# Fitting a nanobody to an OmpA-like domain

How does a binder grip a surface where charged and greasy side chains alternate along an exposed strand, flanked by helices and loops? That is the problem posed by this OmpA-like domain-containing protein from Mycolicibacterium diernhoferi. Every structure and binding effect here is computed rather than measured.

Target: MIAELVKELKACPQARVSITGHTDDTVADAAGIELSARQAKAVADAFIRQGVSADRVTSSGAGATEPIAGNDTEAGRAQNRRVEITVS

Starting nanobody: QVQLQESGGGLVQPGGSLRLSCAASGRDPFKFAISWFRQAPGKEREFVATADSSGRSIFYADSVQGRFTVSRDNAKNTVYLQMNSLKPEDTAVYYCAIAIFINGIIIYPYWGQGTQVTVSS

The predicted pose of the binder on its target:
Amino acid sequence: MIAELVKELKACPQARVSITGHTDDTVADAAGIELSARQAKAVADAFIRQGVSADRVTSSGAGATEPIAGNDTEAGRAQNRRVEITVS
Amino acid sequence: QVQLQESGGGLVQPGGSLRLSCAASGRDPFKFAISWFRQAPGKEREFVATADSSGRSIFYADSVQGRFTVSRDNAKNTVYLQMNSLKPEDTAVYYCAIAIFINGIIIYPYWGQGTQVTVSS
């Protein structure tokens, strides 16, 4: 899957990729930001390893600040534990 | 390259029904889950529902449980969101996305452009 995004990015040299990691709310604020940033960076490193210029890849961690589902059930927490990739 | 296209949105009265479609094009055999999201004006994007590649593991957000149903037609590379008993608070742009599950986290690498659903008297 990432190889397909890399192919698209190589075909469009002006495009940038933004990668944001997210946690559920069971991880403390600072630890959650660190964890999500590491997960996003791991994905970013995969793009760079496959030949996308590092200045075209941005990664960050949002911790638990941007939930997409409720944190009161495990099923909802599972949806919040995610990495989002946006190509612009 | 993979593209996702939502369709089926529109204007409907409260209590009505709509069926959204998410058609995937590009590369053939995706063994991926498809997730539905929505975003109302001035609000953050919210998870709605997901179905795995087999259509057997399906999860719904609490706000839509019992009213929305996801189904999948693999022959057409299309996932459907059947929305029943619609309420004004369901008004939003609805998006589909490919979901990949790795090591307990979900990666969303591809998103559709969205289809507008408006529930209004």

Numbering runs sequentially along each chain, not by an antibody scheme. Initially, the binder's CDR3 loop pairs its backbone with target Arg81, Val83 and Ile85, while framework Phe37 and Phe47 rest on target Ile68. Each mutant edits the parent, the best binder so far.

## Ile106→Thr

How does Ile106→Thr affect the bound state?

Prediction: It is destabilised. In CDR3, Ile106 lies against target Gln79 and Arg82, its backbone hydrogen-bonding to Arg81 and Val83. Smaller, polar threonine yields no reliable pose, perhaps because it covers this patch poorly.

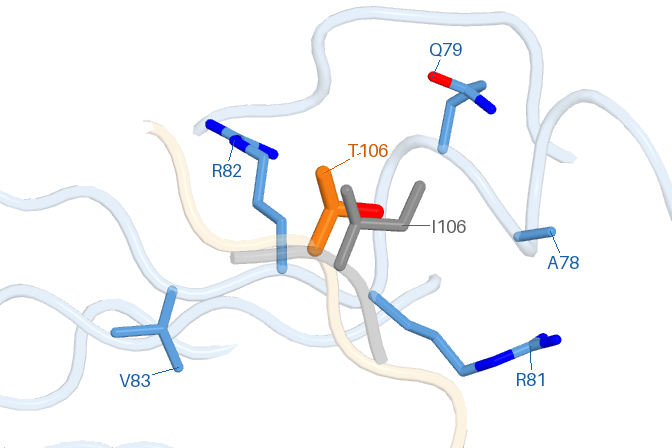
Ile106→Thr near Gln79 and Arg82, with the old side chain gray, the new one orange and target residues blue. In every panel, a dashed line is a polar contact in that particular model; the discussion ignores those that don't recur across predictions.

## Tyr108→Arg

How does Tyr108→Arg stack up against the parent on binding?

Prediction: Behind it. CDR3's Tyr108 leans on target Arg82 and pairs with the backbone of Val83 and Ile85. The mutant's placement is uncertain; repulsion between the arginines is one possible cause.

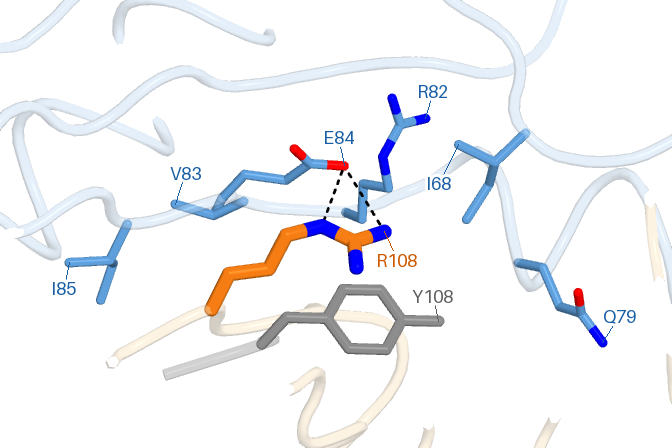
Tyr108→Arg beside target Arg82 and Glu84.

## Ile105→Thr

True or false: Ile105→Thr would boost affinity.

Prediction: False; affinity falls. Ile105, also in CDR3, contacts target Gln39 and Arg81, whose polar tips sit on hydrocarbon stems. Threonine gives no dependable pose and may offer those stems too little nonpolar surface.

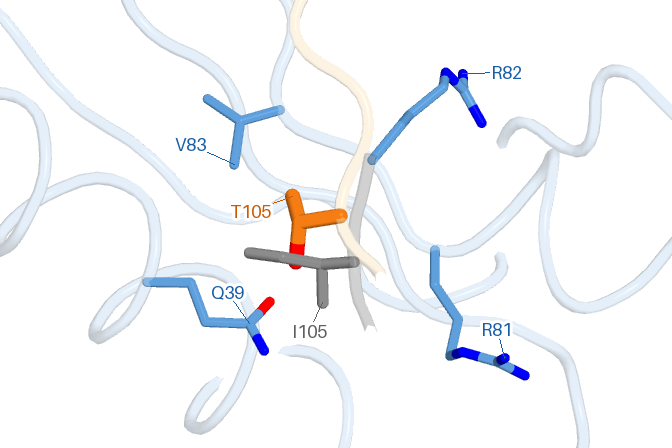
Ile105→Thr beside target Gln39 and Arg81.

## Phe59→Leu

What does Phe59→Leu do to the bound state?

Prediction: It weakens it. Phe59, in CDR2, rests on Ala75 in a target helix. Leucine leaves the binding arrangement unresolved, suggesting that greasiness alone is insufficient here.

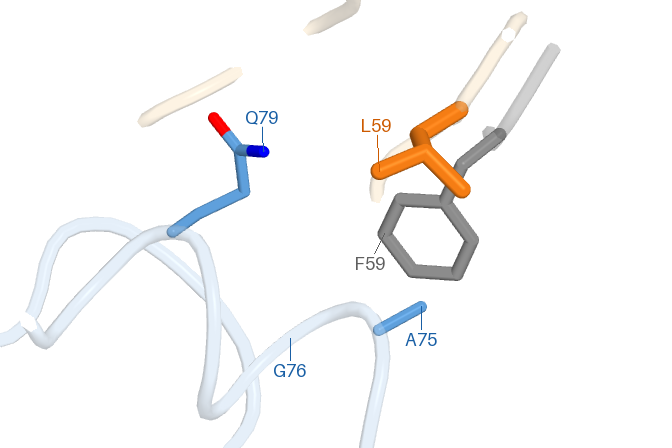
Phe59→Leu near target Ala75 and Gln79.

## Ile100→Thr

Where does Ile100→Thr stand against the parent?

Prediction: It trails. CDR3's Ile100 touches target Met1, a natural nonpolar partner. No trustworthy pose emerges with threonine, whose hydroxyl probably suits methionine less well.

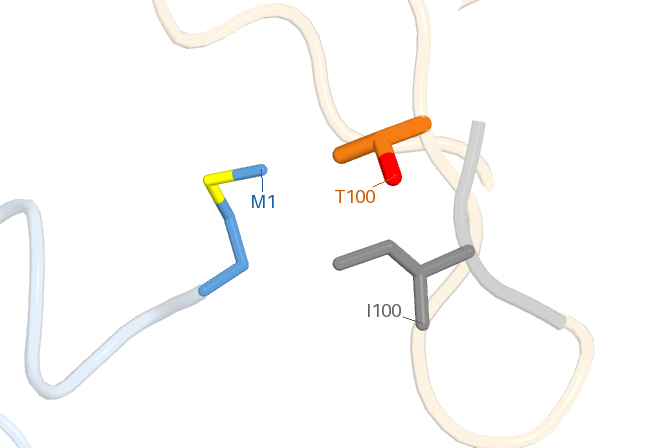
Ile100→Thr beside target Met1.

## Ile105→Leu

True or false: Ile105→Leu would raise affinity.

Prediction: True, and this becomes the parent. Leucine keeps target Gln39 and Arg81 and also reaches Arg82 and Val83. Branching farther from the backbone apparently fits the same atoms better. An unfavorable approach between binder Asp62 and target Asp72 also disappears.

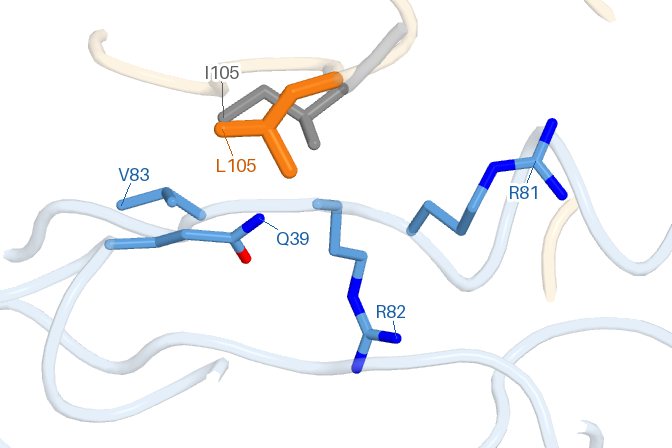
Ile105→Leu among target Gln39, Arg81, Arg82 and Val83.

## Tyr108→Phe

How would you characterise the impact of Tyr108→Phe on the bound state?

Prediction: It is destabilised. In this parent, Tyr108 hydrogen-bonds to target Gln79. Phenylalanine retains the Arg82 contact and backbone pairing but loses that bond. The hydroxyl seems useful, and a new bond from binder Tyr110 to target Glu8 does not compensate.

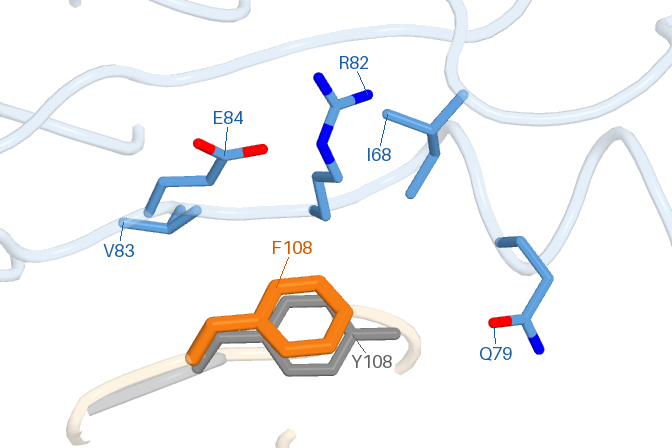
Tyr108→Phe near target Gln79 and Arg82.

## Ser57→Ala + Phe59→Tyr

How does Ser57→Ala + Phe59→Tyr compare with the parent?

Prediction: It moves ahead, and both CDR2 edits are kept. Phe59 now only grazes target Gln79, whereas tyrosine settles against Ala75 and Gln79. Position 57 has no lasting target contact either way, and binder Tyr108 loses its bond to Gln79. Tyrosine's fit may help, but the paired edits prevent assigning credit.

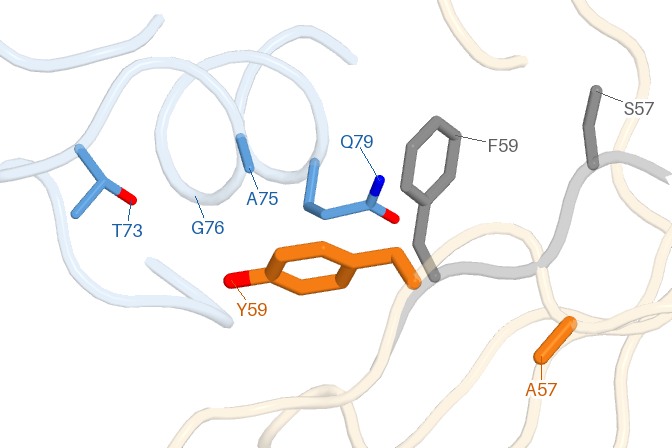
Ser57→Ala + Phe59→Tyr near target Ala75, Gly76 and Gln79.

## Tyr108→Phe on the new parent

True or false: Tyr108→Phe would now boost affinity.

Prediction: False; affinity drops. Phenylalanine keeps target Arg82 and the backbone pairing but loses tyrosine's contact with Glu84. This parent lacks the Tyr108 bond to target Gln79, so that bond cannot be the whole reason for preferring tyrosine.

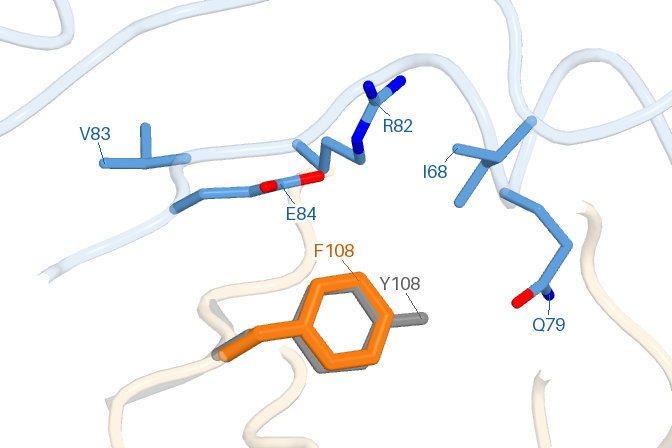
Tyr108→Phe beside target Arg82 and Glu84.

## Ile107→Phe

How does the bound state respond to Ile107→Phe?

Prediction: It loses stability. CDR3's Ile107 merely brushes target Val83 and Ile85. Phenylalanine presses on Val83, and binder Tyr59 gains target Ala69. However, binder Phe32 and Tyr110 leave target Met1, and Tyr110 loses its hydrogen bond to Leu5's backbone. The ring may displace its neighbours.

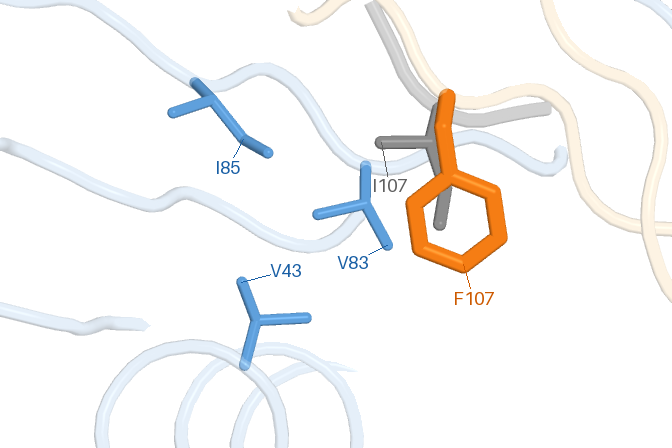
Ile107→Phe near target Val83 and Ile85.

## Ile106→His

How does Ile106→His measure up on binding?

Prediction: Far behind the parent. Isoleucine's contact with target Gln79 and its backbone pairing give way to an undetermined pose. A polar ring may be costly to bury here.

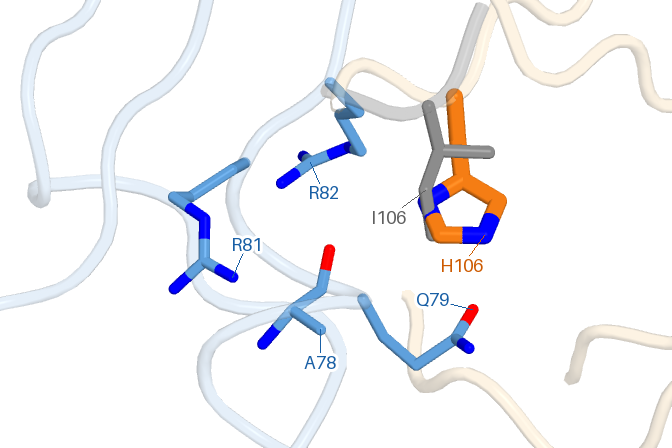
Ile106→His near target Gln79 and Arg82.

## Ile98→Val + Ile106→Val

True or false: Ile98→Val + Ile106→Val would improve affinity.

Prediction: False; affinity falls sharply. Either residue at CDR3 position 98 only skims target Met1. Val106 keeps the backbone bonds but loses target Gln79. Shorter reach is a plausible cause, though neither edit is tested alone.

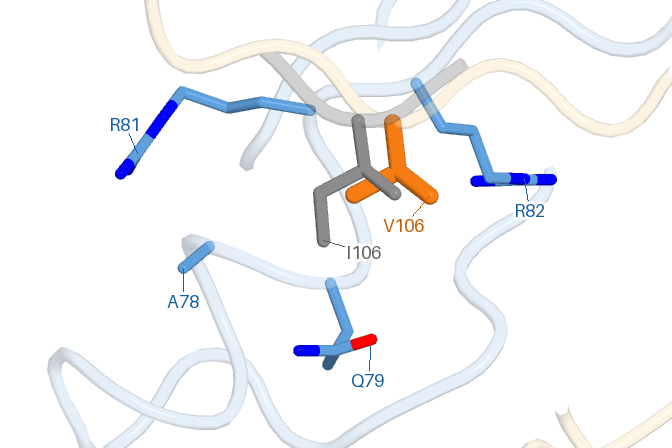
Ile106→Val near target Gln79 and Arg81.

## Ile106→Trp

What is the impact of Ile106→Trp on the bound state?

Prediction: It is destabilised. Tryptophan preserves the target Gln79 contact and backbone bonds, so local contacts do not explain the loss. Elsewhere, binder Tyr110 bonds to target Glu8, while binder Arg27 approaches the similarly charged target Lys7.

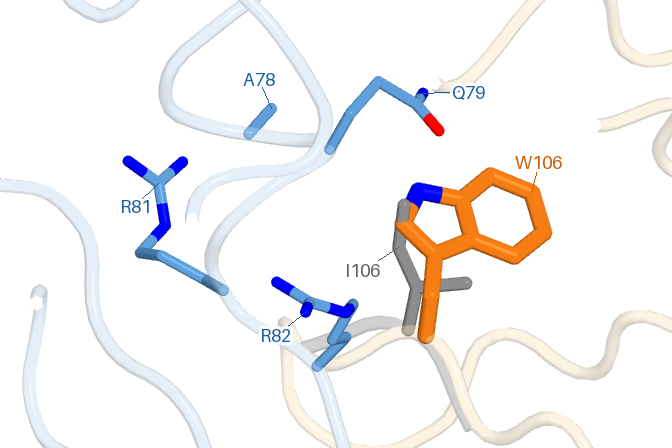
Ile106→Trp near target Gln79 and Arg82.

## Tyr59→Asn

How does Tyr59→Asn stack up against the parent?

Prediction: Roughly level, so tyrosine stays. Asparagine hardly reaches target Ala75 and Gln79, where the ring rested. Binder Tyr108 regains its hydrogen bond to Gln79, possibly offsetting the loss.

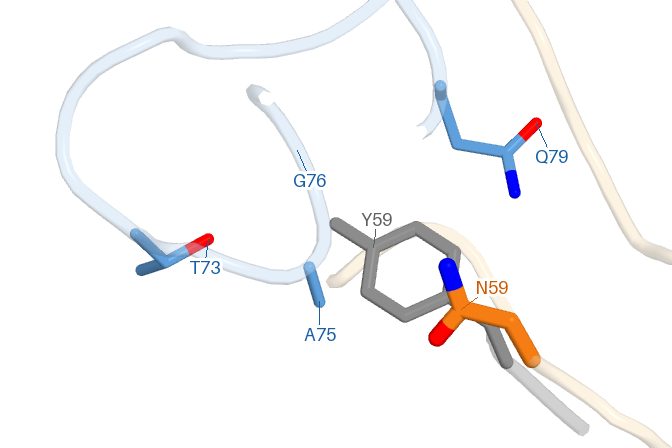
Tyr59→Asn near target Ala75 and Gln79.

## Asp28→Pro

True or false: Asp28→Pro would boost affinity.

Prediction: True, and the edit is carried forward. Neither residue at this CDR1 position holds a target contact. Binder Val2 gains target Glu4, and binder Ile107 meets target Met1 as Phe32 and Tyr110 leave it. The effect looks indirect, perhaps through loop stiffening or charge removal.

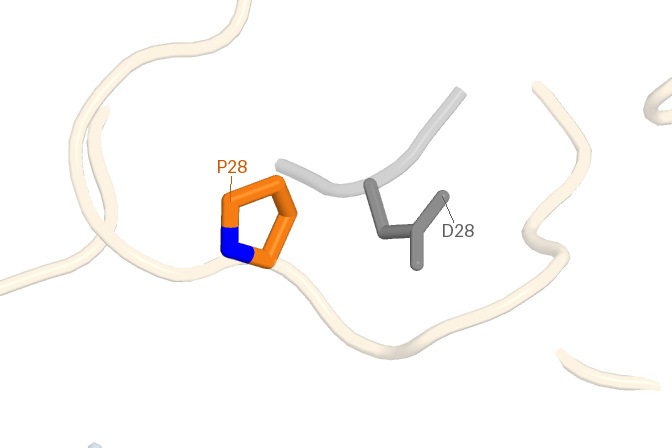
Asp28→Pro, with the old binder laid onto the new pose and no target residue near enough to draw.

## Leu105→Gly

What does Leu105→Gly do to the bound state?

Prediction: It strongly destabilises it. Glycine removes the side chain that spans target Gln39, Arg81, Arg82 and Val83, and no convincing pose remains. Lost packing and a floppier loop could both contribute.

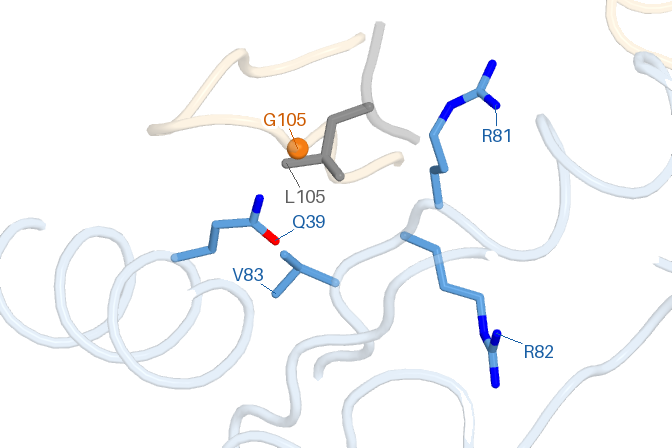
Leu105→Gly among target Gln39, Arg81, Arg82 and Val83.

## Leu105→Gln + Tyr108→Ile

Where does Leu105→Gln + Tyr108→Ile stand on binding?

Prediction: Far behind the parent, with no reliable pose. Glutamine brings an amide to leucine's spot by target Val83, and isoleucine removes the ring lying on target Arg82 and Glu84. Either could be responsible.

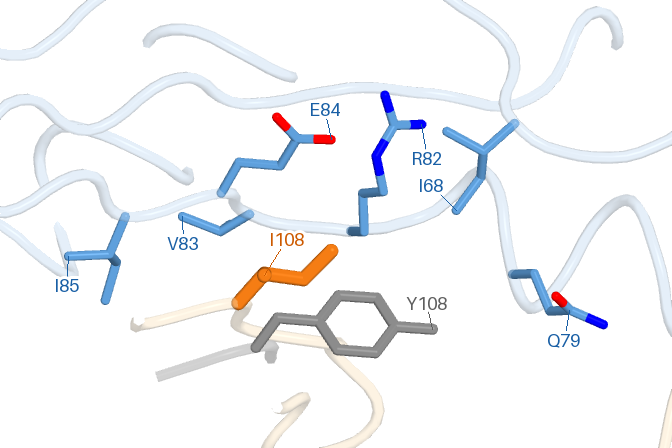
Tyr108→Ile beside target Arg82 and Glu84.

## Tyr59→Asn on the new parent

True or false: Tyr59→Asn would now raise affinity.

Prediction: False; affinity drops steeply. Tyrosine now covers target Gly76 as well as Ala75 and Gln79, and asparagine makes only glancing contact. Binder Val2 loses target Glu4 and binder Tyr108 loses target Glu84, despite new hydrogen bonds to target Gln79 and Glu8. An edit that was neutral earlier may cost more once the ring fits more closely.

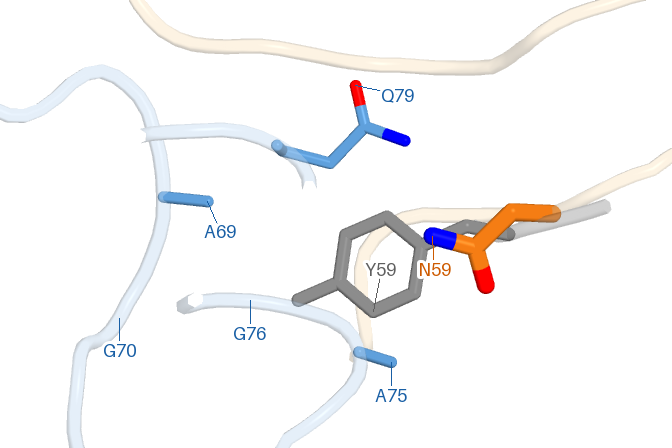
Tyr59→Asn near target Ala75, Gly76 and Gln79.

## What this target wants

The best design carries Asp28→Pro + Ser57→Ala + Phe59→Tyr + Ile105→Leu. It is predicted to bind far better than the start, with moderate confidence in its interface.

Final nanobody: QVQLQESGGGLVQPGGSLRLSCAASGRPPFKFAISWFRQAPGKEREFVATADSSGRAIYYADSVQGRFTVSRDNAKNTVYLQMNSLKPEDTAVYYCAIAIFINGLIIYPYWGQGTQVTVSS

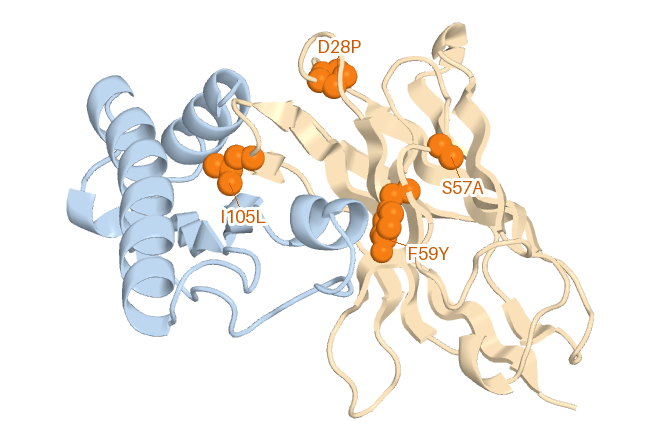
The final complex, with the target pale blue, the binder pale orange and the changed side chains as orange spheres.

The predictions favor a CDR3 that pairs backbones with target Arg81, Val83 and Ile85 and covers the neighbouring side chains closely. That means leucine at binder position 105, isoleucine at 106 and tyrosine at 108, with isoleucine at 100 and 107 facing target Met1. Outside CDR3, they favor proline at 28 and tyrosine at 59, against the helix bearing target Ala75 and Gln79; tyrosine's gain is seen only alongside binder Ala57. The framework contacts of Phe37 and Phe47 with target Ile68, and Arg45's salt bridge to target Glu84, persist but are untested.

The predictions disfavor polar or smaller replacements at binder positions 100, 105 and 106, bulky rings at 106 and 107, and removing Tyr108's hydroxyl. Although much of this site is polar, it appears to reward well-fitted nonpolar and aromatic side chains.